# Designing a minibinder for a host range protein

This site on the host range protein mixes oily and charged chemistry: aromatic rings sit among positively charged arginine and lysine side chains. A binder has to cover the nonpolar surface while leaving each charge either a partner or access to water. All structures and outcomes described here come from computer prediction rather than experiment.

Target sequence: MITVNRCTERASAIVWTVEYLGLPEGFTTLSEYADYVDELMDDAGYEEFYFKTAEGYPVAYVALCISNDIHHKGDILDITNIVLKPRTGFAPWVWRWVYAEATRRGCQWVSRCEHEHDGSIRNVFKRV

Starting binder: MIIKKILTDEEADKFEMELAEEIWEKYKDLEFTVSLDEDGFAVAVADNGSTIKIKLWADEEDEEYVHVIIKIKEN

A model of the two together, with the target as the first chain:
Amino acid sequence: MITVNRCTERASAIVWTVEYLGLPEGFTTLSEYADYVDELMDDAGYEEFYFKTAEGYPVAYVALCISNDIHHKGDILDITNIVLKPRTGFAPWVWRWVYAEATRRGCQWVSRCEHEHDGSIRNVFKRV
Amino acid sequence: MIIKKILTDEEADKFEMELAEEIWEKYKDLEFTVSLDEDGFAVAVADNGSTIKIKLWADEEDEEYVHVIIKIKEN
Repeated sequence: MITVNRCTERASAIVWTVEYLGLPEGFTTLSEYADYVDELMDDAGYEEFYFKTAEGYPVAYVALCISNDIHHKGDILDITNIVLKPRTGFAPWVWRWVYAEATRRGCQWVSRCEHEHDGSIRNVFKRV
Repeated sequence: MIIKKILTDEEADKFEMELAEEIWEKYKDLEFTVSLDEDGFAVAVADNGSTIKIKLWADEEDEEYVHVIIKIKEN
């Protein structure tokens, strides 16, 4: 059974991020990138969750917060990072948890970023 | 019902997102328990006994392509 637990570390999510997007420009090693991410995320105050198998292996990571902006009425459950173990069938169930979590918190919106081929980032908002 | 597709990596990412939205809207009143079976399917079982099984894997010869199987049994 897949469970959702608060994150105490993010190492797997960092590895998956590099596998999915590649090492970001300016970093030379995975270790350098990991240290950078840990410093920023430790200070950011996001809620972080792992989705794990019954054996305890993480299969997905979600970082989120509640935000607001002038273009969207109501609270936004902002998915700041979502990382999936590649080529699994869990994506729909991770997103289902996200939509259910937004509903539970009384958010009007879920937002996420999509990374485009040209390096730009597009924000997508879905009404709950 | 069984759905089989072969998609590029980019198409598979979009498909998974679209599937997530469809499952949310169509089955929002159901609660699912999700597990991984020995064949690599993400298996979701609803309160009413309906099941949704999803498997994705890379093509053996060209890893740009992803195979998708979805099996749905509604009660």

The 75-residue binder meets the target mainly through its first helix and several strands. Each round makes replacements in the baseline, the best binder so far.

## Round 1

Problem: What follows from A20P/I23L/I52V, in helix 1 and strand 4?

Solution: The design ranks worse. Binder A20 rests against target P92 and W95, and binder I23 against target W93, but neither replacement holds a steady contact. Binder V52 still reaches target W93. Proline may disturb the helix, though its effect is not isolated.

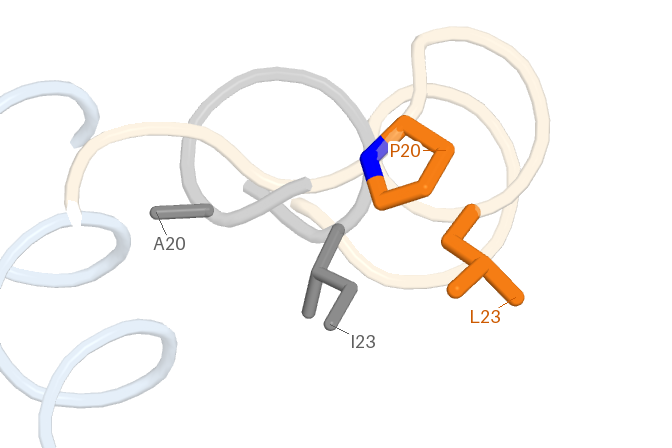
I23L and A20P, with the old binder overlaid on the new pose, old side chains gray and new ones orange; target residues, elsewhere blue, are too distant to draw. Each close-up shows one of several predicted models, with close polar atoms joined by dashes; the text follows the consensus of the predictions, so the two can differ.

## Round 2

Problem: How does V34F/A44I, enlarging side chains on strands 2 and 3, fare?

Solution: It is predicted to bind far worse. Both original residues touch target W93, and the variant cannot be placed reliably on the target. Crowding around that tryptophan is one possible cause.

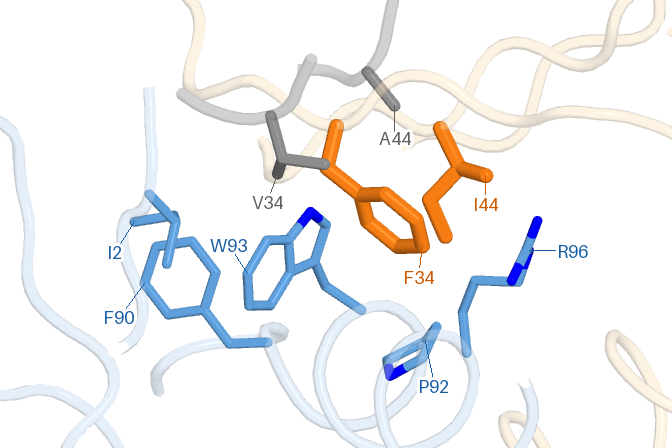
V34F/A44I with target I2, F90, W93 and R96.

## Round 3

Problem: What does V34F do alone?

Solution: It ranks better and becomes the baseline. Binder F34 keeps valine's backbone hydrogen bond with target I2 and its packing against target I2, F90 and W93, and also reaches target R96. The ring seems to fill this largely nonpolar patch more fully. This implicates A44I in round 2, at least alongside F34.

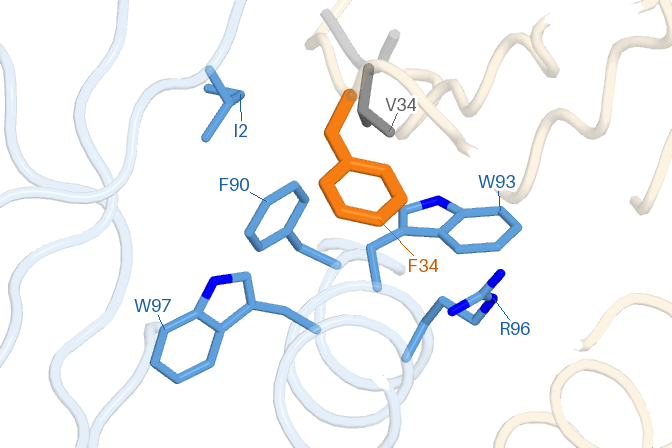
V34F with target I2, F90, W93 and R96.

## Round 4

Problem: What happens when F34L exchanges that ring for a branched side chain?

Solution: A much weaker binder is expected. Binder L34 touches target I2 and W93 but loses target F90, target R96 and the backbone hydrogen bond. In these surroundings, leucine apparently seats strand 2 less well.

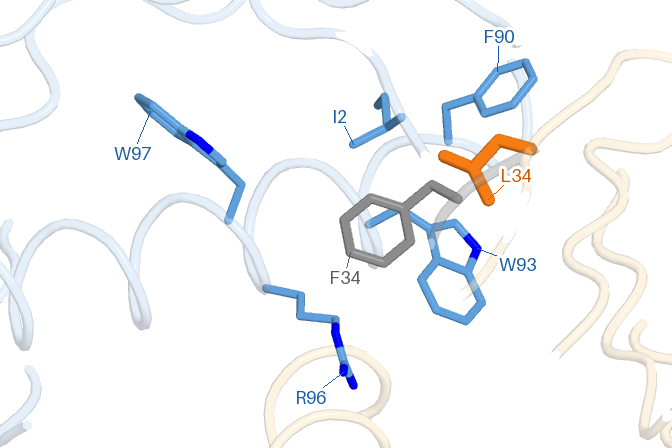
F34L with target I2, F90, W93 and R96.

## Round 5

Problem: How does D13Y, in helix 1, compare with the baseline?

Solution: It ranks far worse. Binder D13 forms a salt bridge with target R87, whereas the uncharged tyrosine finds no lasting partner. Binder E16 also loses its salt bridge to that arginine, and binder D9 its backbone hydrogen bond, suggesting that these acids hold it cooperatively.

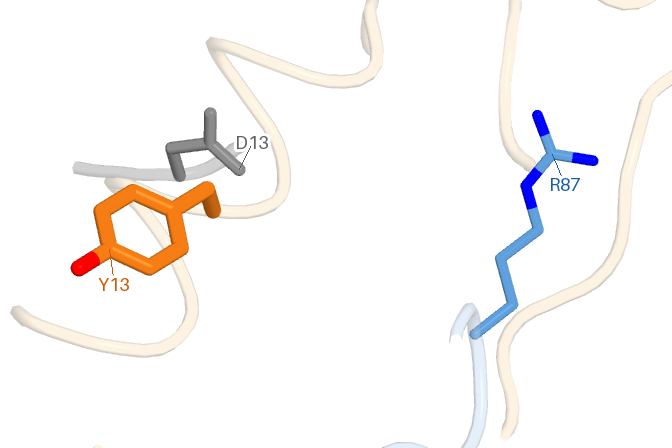
D13Y with target R87.

## Round 6

Problem: What is the effect of I23E/F32I/F34Y, in helix 1 and strand 2?

Solution: Predicted binding is far worse, and no dependable arrangement of the complex emerges. The original residues together cover target I2, F90, W93 and R96. Burying a new charge or hydroxyl there may be costly, as may losing the ring of binder F32.

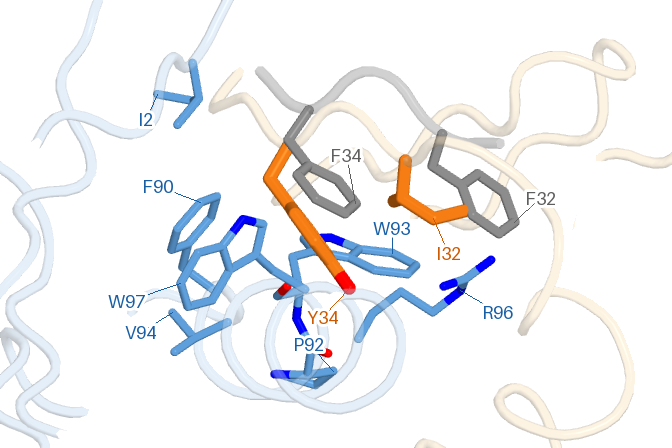
F34Y and F32I, overlaid on the earlier design's pose, with target I2, F90, W93 and R96.

## Round 7

Problem: Where does A42G/I52V, shortening side chains on strands 3 and 4, rank?

Solution: It ranks far worse. Binder A42 lies against target G89 and F90 and makes a backbone hydrogen bond to target W93, which binder I52 also touches. The variant's placement is uncertain, so lost packing and a looser strand are only possible explanations.

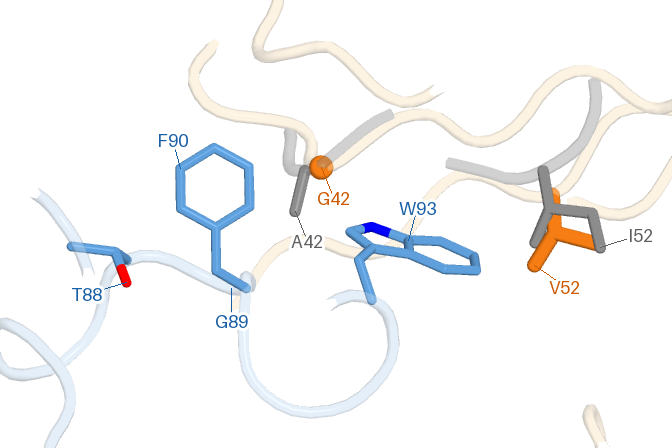
A42G/I52V with target G89, F90 and W93.

## Round 8

Problem: What comes of A12F/E16D/E25D, all in helix 1?

Solution: The variant is expected to be a much weaker binder. Binder A12 packing and the binder E16 salt bridge, both with target R87, disappear. The shorter D16 only grazes target A91 and P92, while binder position 25 loses a marginal contact. Disruption around the arginine plausibly matters most.

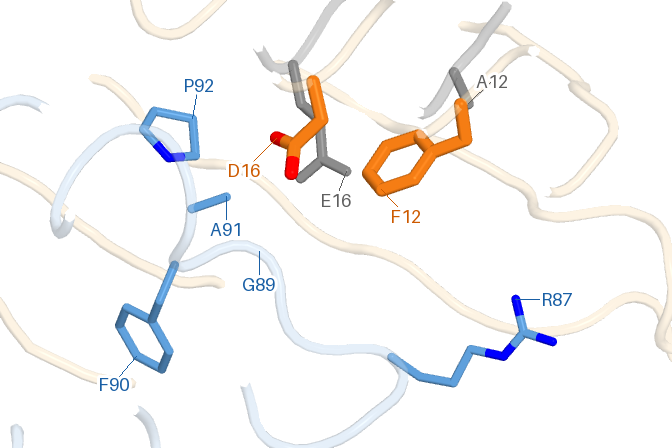
E16D and A12F with target R87, A91 and P92.

## Round 9

Problem: How does the binder respond to I23M/I52T, in helix 1 and strand 4?

Solution: It is predicted to bind far worse. Both positions still touch target W93, so the local contacts do not explain the drop. Farther away, binder D13 and E16 lose their salt bridges to target R87.

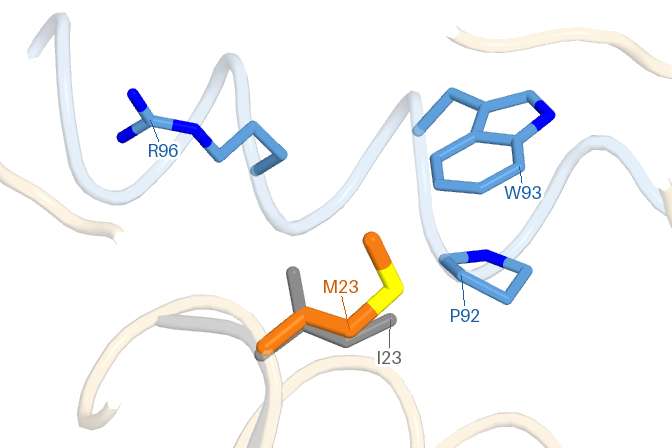
I23M with target P92, W93 and R96.

## Round 10

Problem: What do the aromatic replacements F34W/S35F/A44Y do on strands 2 and 3?

Solution: The design ranks far worse. Binder W34 loses the backbone hydrogen bond with target I2, and binder F35 makes no steady contact. Binder Y44 hydrogen bonds to the backbone of target G89 and W93, but the binder shifts, and its L19, I23 and W24 each lose some original packing. The added bulk probably forces this move.

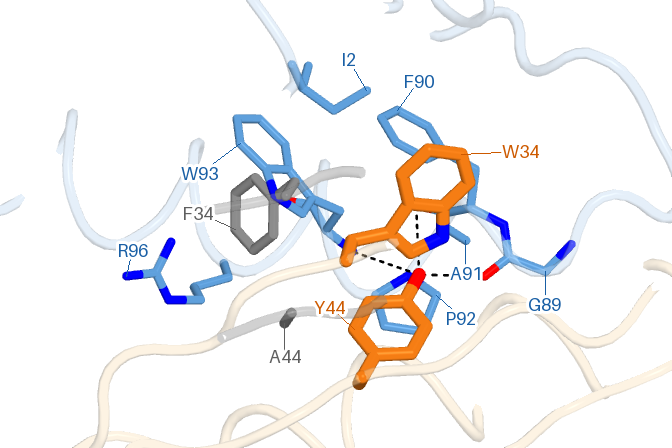
F34W and A44Y with target I2, G89, F90 and W93.

## Round 11

Problem: What results from F34L/A44G, on the same two strands?

Solution: The pair is predicted to bind better and becomes the baseline. Binder L34 now keeps the backbone hydrogen bond with target I2 and packs against target I2, F90 and W93. Binder G44 only brushes that tryptophan, while binder F32 gains contact with it. Because F34L alone ranks far worse, A44G makes the difference here, perhaps by giving the tryptophan room to settle against the sheet.

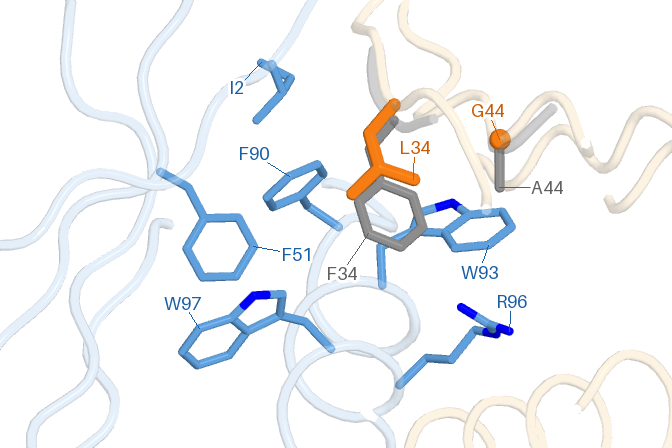
F34L/A44G with target I2, F90, W93 and R96.

## Round 12

Problem: How does I23W/T33I/V66M, in helix 1 and strands 2 and 5, fare?

Solution: It ranks worse. Binder W23 keeps target W93 and adds target P92, while the other replaced positions keep their partners. Elsewhere, binder W24, L34 and L36 lose packing against target T103, F90 and I2, respectively. The large ring may displace its neighbours.

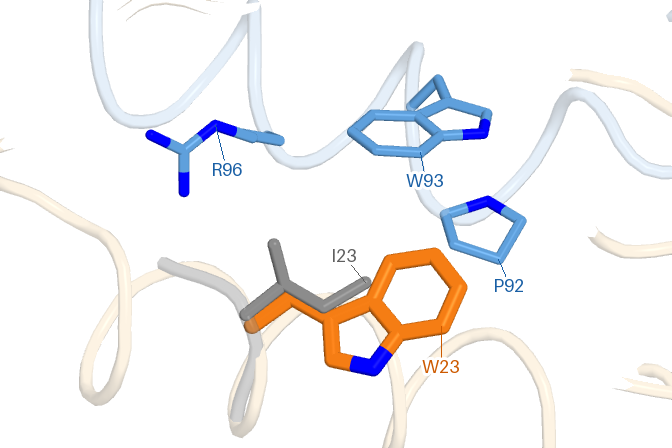
I23W with target P92, W93 and R96.

## Round 13

Problem: What follows from T33S/L34I/A42E, on strands 2 and 3?

Solution: A far weaker binder is predicted. Binder position 33 lets go of target M1, and position 34 of target F90. Binder E42 hydrogen bonds to the backbone of target G89 but loses alanine's bond to target W93. It also brings a charge against target F90, which may be unfavorable.

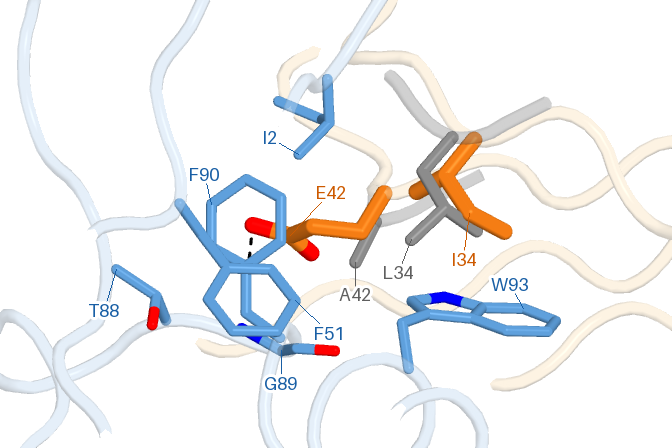
L34I and A42E with target I2, G89, F90 and W93.

## Round 14

Problem: Where does M17I/E21D/L56M, in helix 1 and strand 4, rank?

Solution: It ranks better and is carried forward. Binder D21 retains packing against target Y99 and K126, adding a hydrogen bond to the tyrosine and a salt bridge to the lysine. Binder I17 keeps target R112 but loses target W95, and binder M56 keeps target R87 and G89. The shorter acid may be better positioned, though no variant tests it alone.

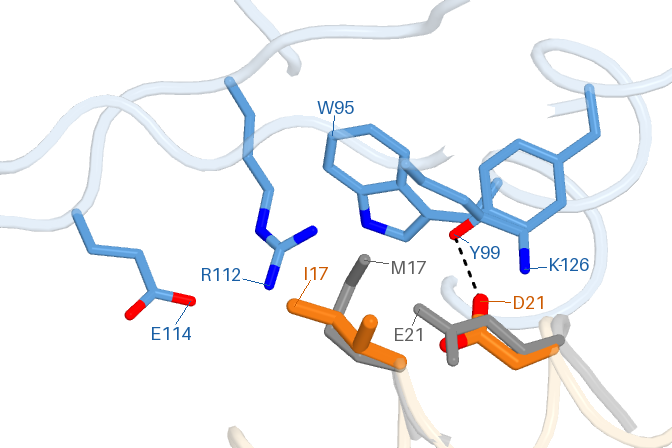
M17I and E21D with target W95, Y99, R112 and K126.

## Round 15

Problem: What is the effect of L34K, on strand 2?

Solution: The design is predicted to bind far worse. Binder K34 makes backbone hydrogen bonds with target M1 and I2 but leaves target W93, and several helix contacts with target R87 vanish. A charged tip probably suits this nonpolar patch poorly.

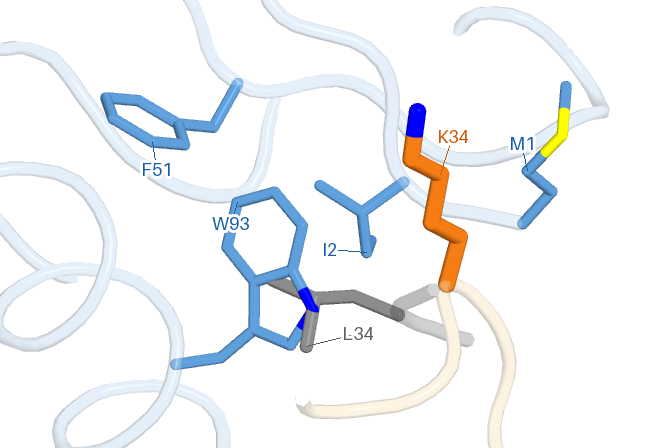
L34K with target M1, I2, F51 and W93.

## Round 16

Problem: What comes of D21G/A42Q/G44A, in helix 1 and strand 3?

Solution: It ranks far worse, with no trustworthy placement on the target. Glycine removes the acid that engages target Y99 and K126, while the other replacements add bulk near target F90 and W93. Any of these could contribute.

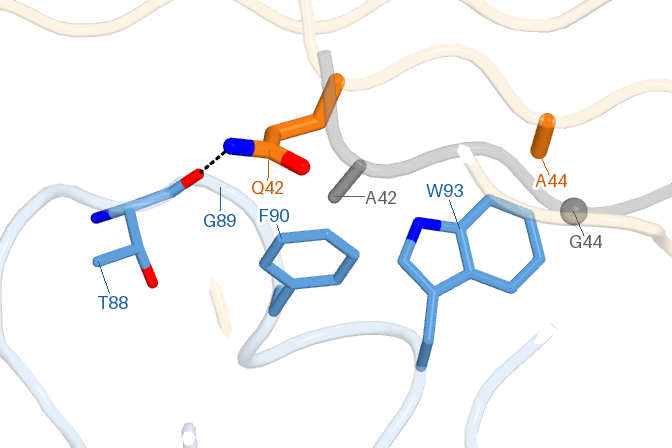
A42Q and G44A with target G89, F90 and W93.

## Round 17

Problem: How does D9E, lengthening an acid in helix 1, compare?

Solution: It ranks about the same, so the baseline stays. Binder E9 keeps the backbone hydrogen bond to target R87 but loses the salt bridge. That bridge seems dispensable, perhaps because binder D13 and E16 already supply negative charge.

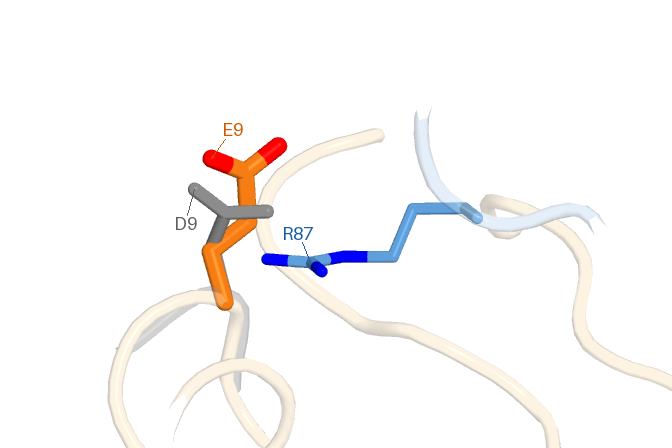
D9E with target R87.

## Round 18

Problem: What does A12E/I17P do in helix 1?

Solution: Much weaker binding is expected. Binder E12 trades packing for a salt bridge with target R87, but binder D13 and E16 lose theirs. Binder P17 still touches target R112, yet proline cannot donate a helical hydrogen bond and may distort this stretch.

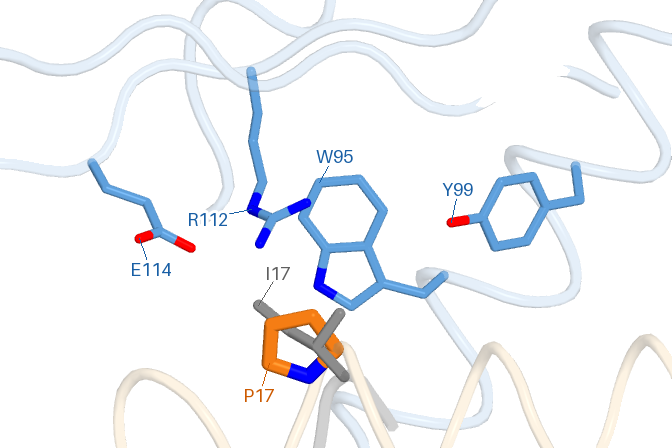
I17P with target W95, Y99, R112 and E114.

## What the target wants

The best design overall comes from round 14. It carries M17I/E21D/V34L/A44G/L56M relative to the start, ranks far better than that design, and has a confidently predicted interface.

Final binder: MIIKKILTDEEADKFEIELADEIWEKYKDLEFTLSLDEDGFAVGVADNGSTIKIKMWADEEDEEYVHVIIKIKEN

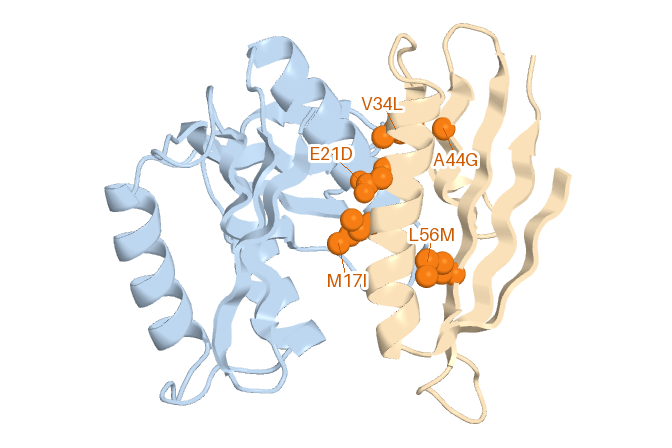
The final complex, with the target pale blue, the binder pale orange and side chains that differ from the start as orange spheres.

The predictions favor a closely fitted nonpolar surface around target I2, F90, P92 and W93, supplied by binder A20, I23, F32, L34, L36, A42, I52 and I54. Binder position 34 also pairs its backbone with target I2, and its side chain is best chosen together with position 44: phenylalanine works with alanine, while leucine ranks better still with glycine but far worse with alanine.

Around this core, they favor acids facing the target's positive charges. Binder D13 and E16 engage target R87, supported by either aspartate or glutamate at binder position 9. Binder D21 meets target Y99 and K126, while the ring of binder W24 covers the target helix from R96 to T103.

Designs rank worse when they include bulk at binder position 44, charged or polar side chains in the core, proline in helix 1, or disruption of the acids around target R87. Many of these replacements are tested only in combination, so their individual costs remain inferences.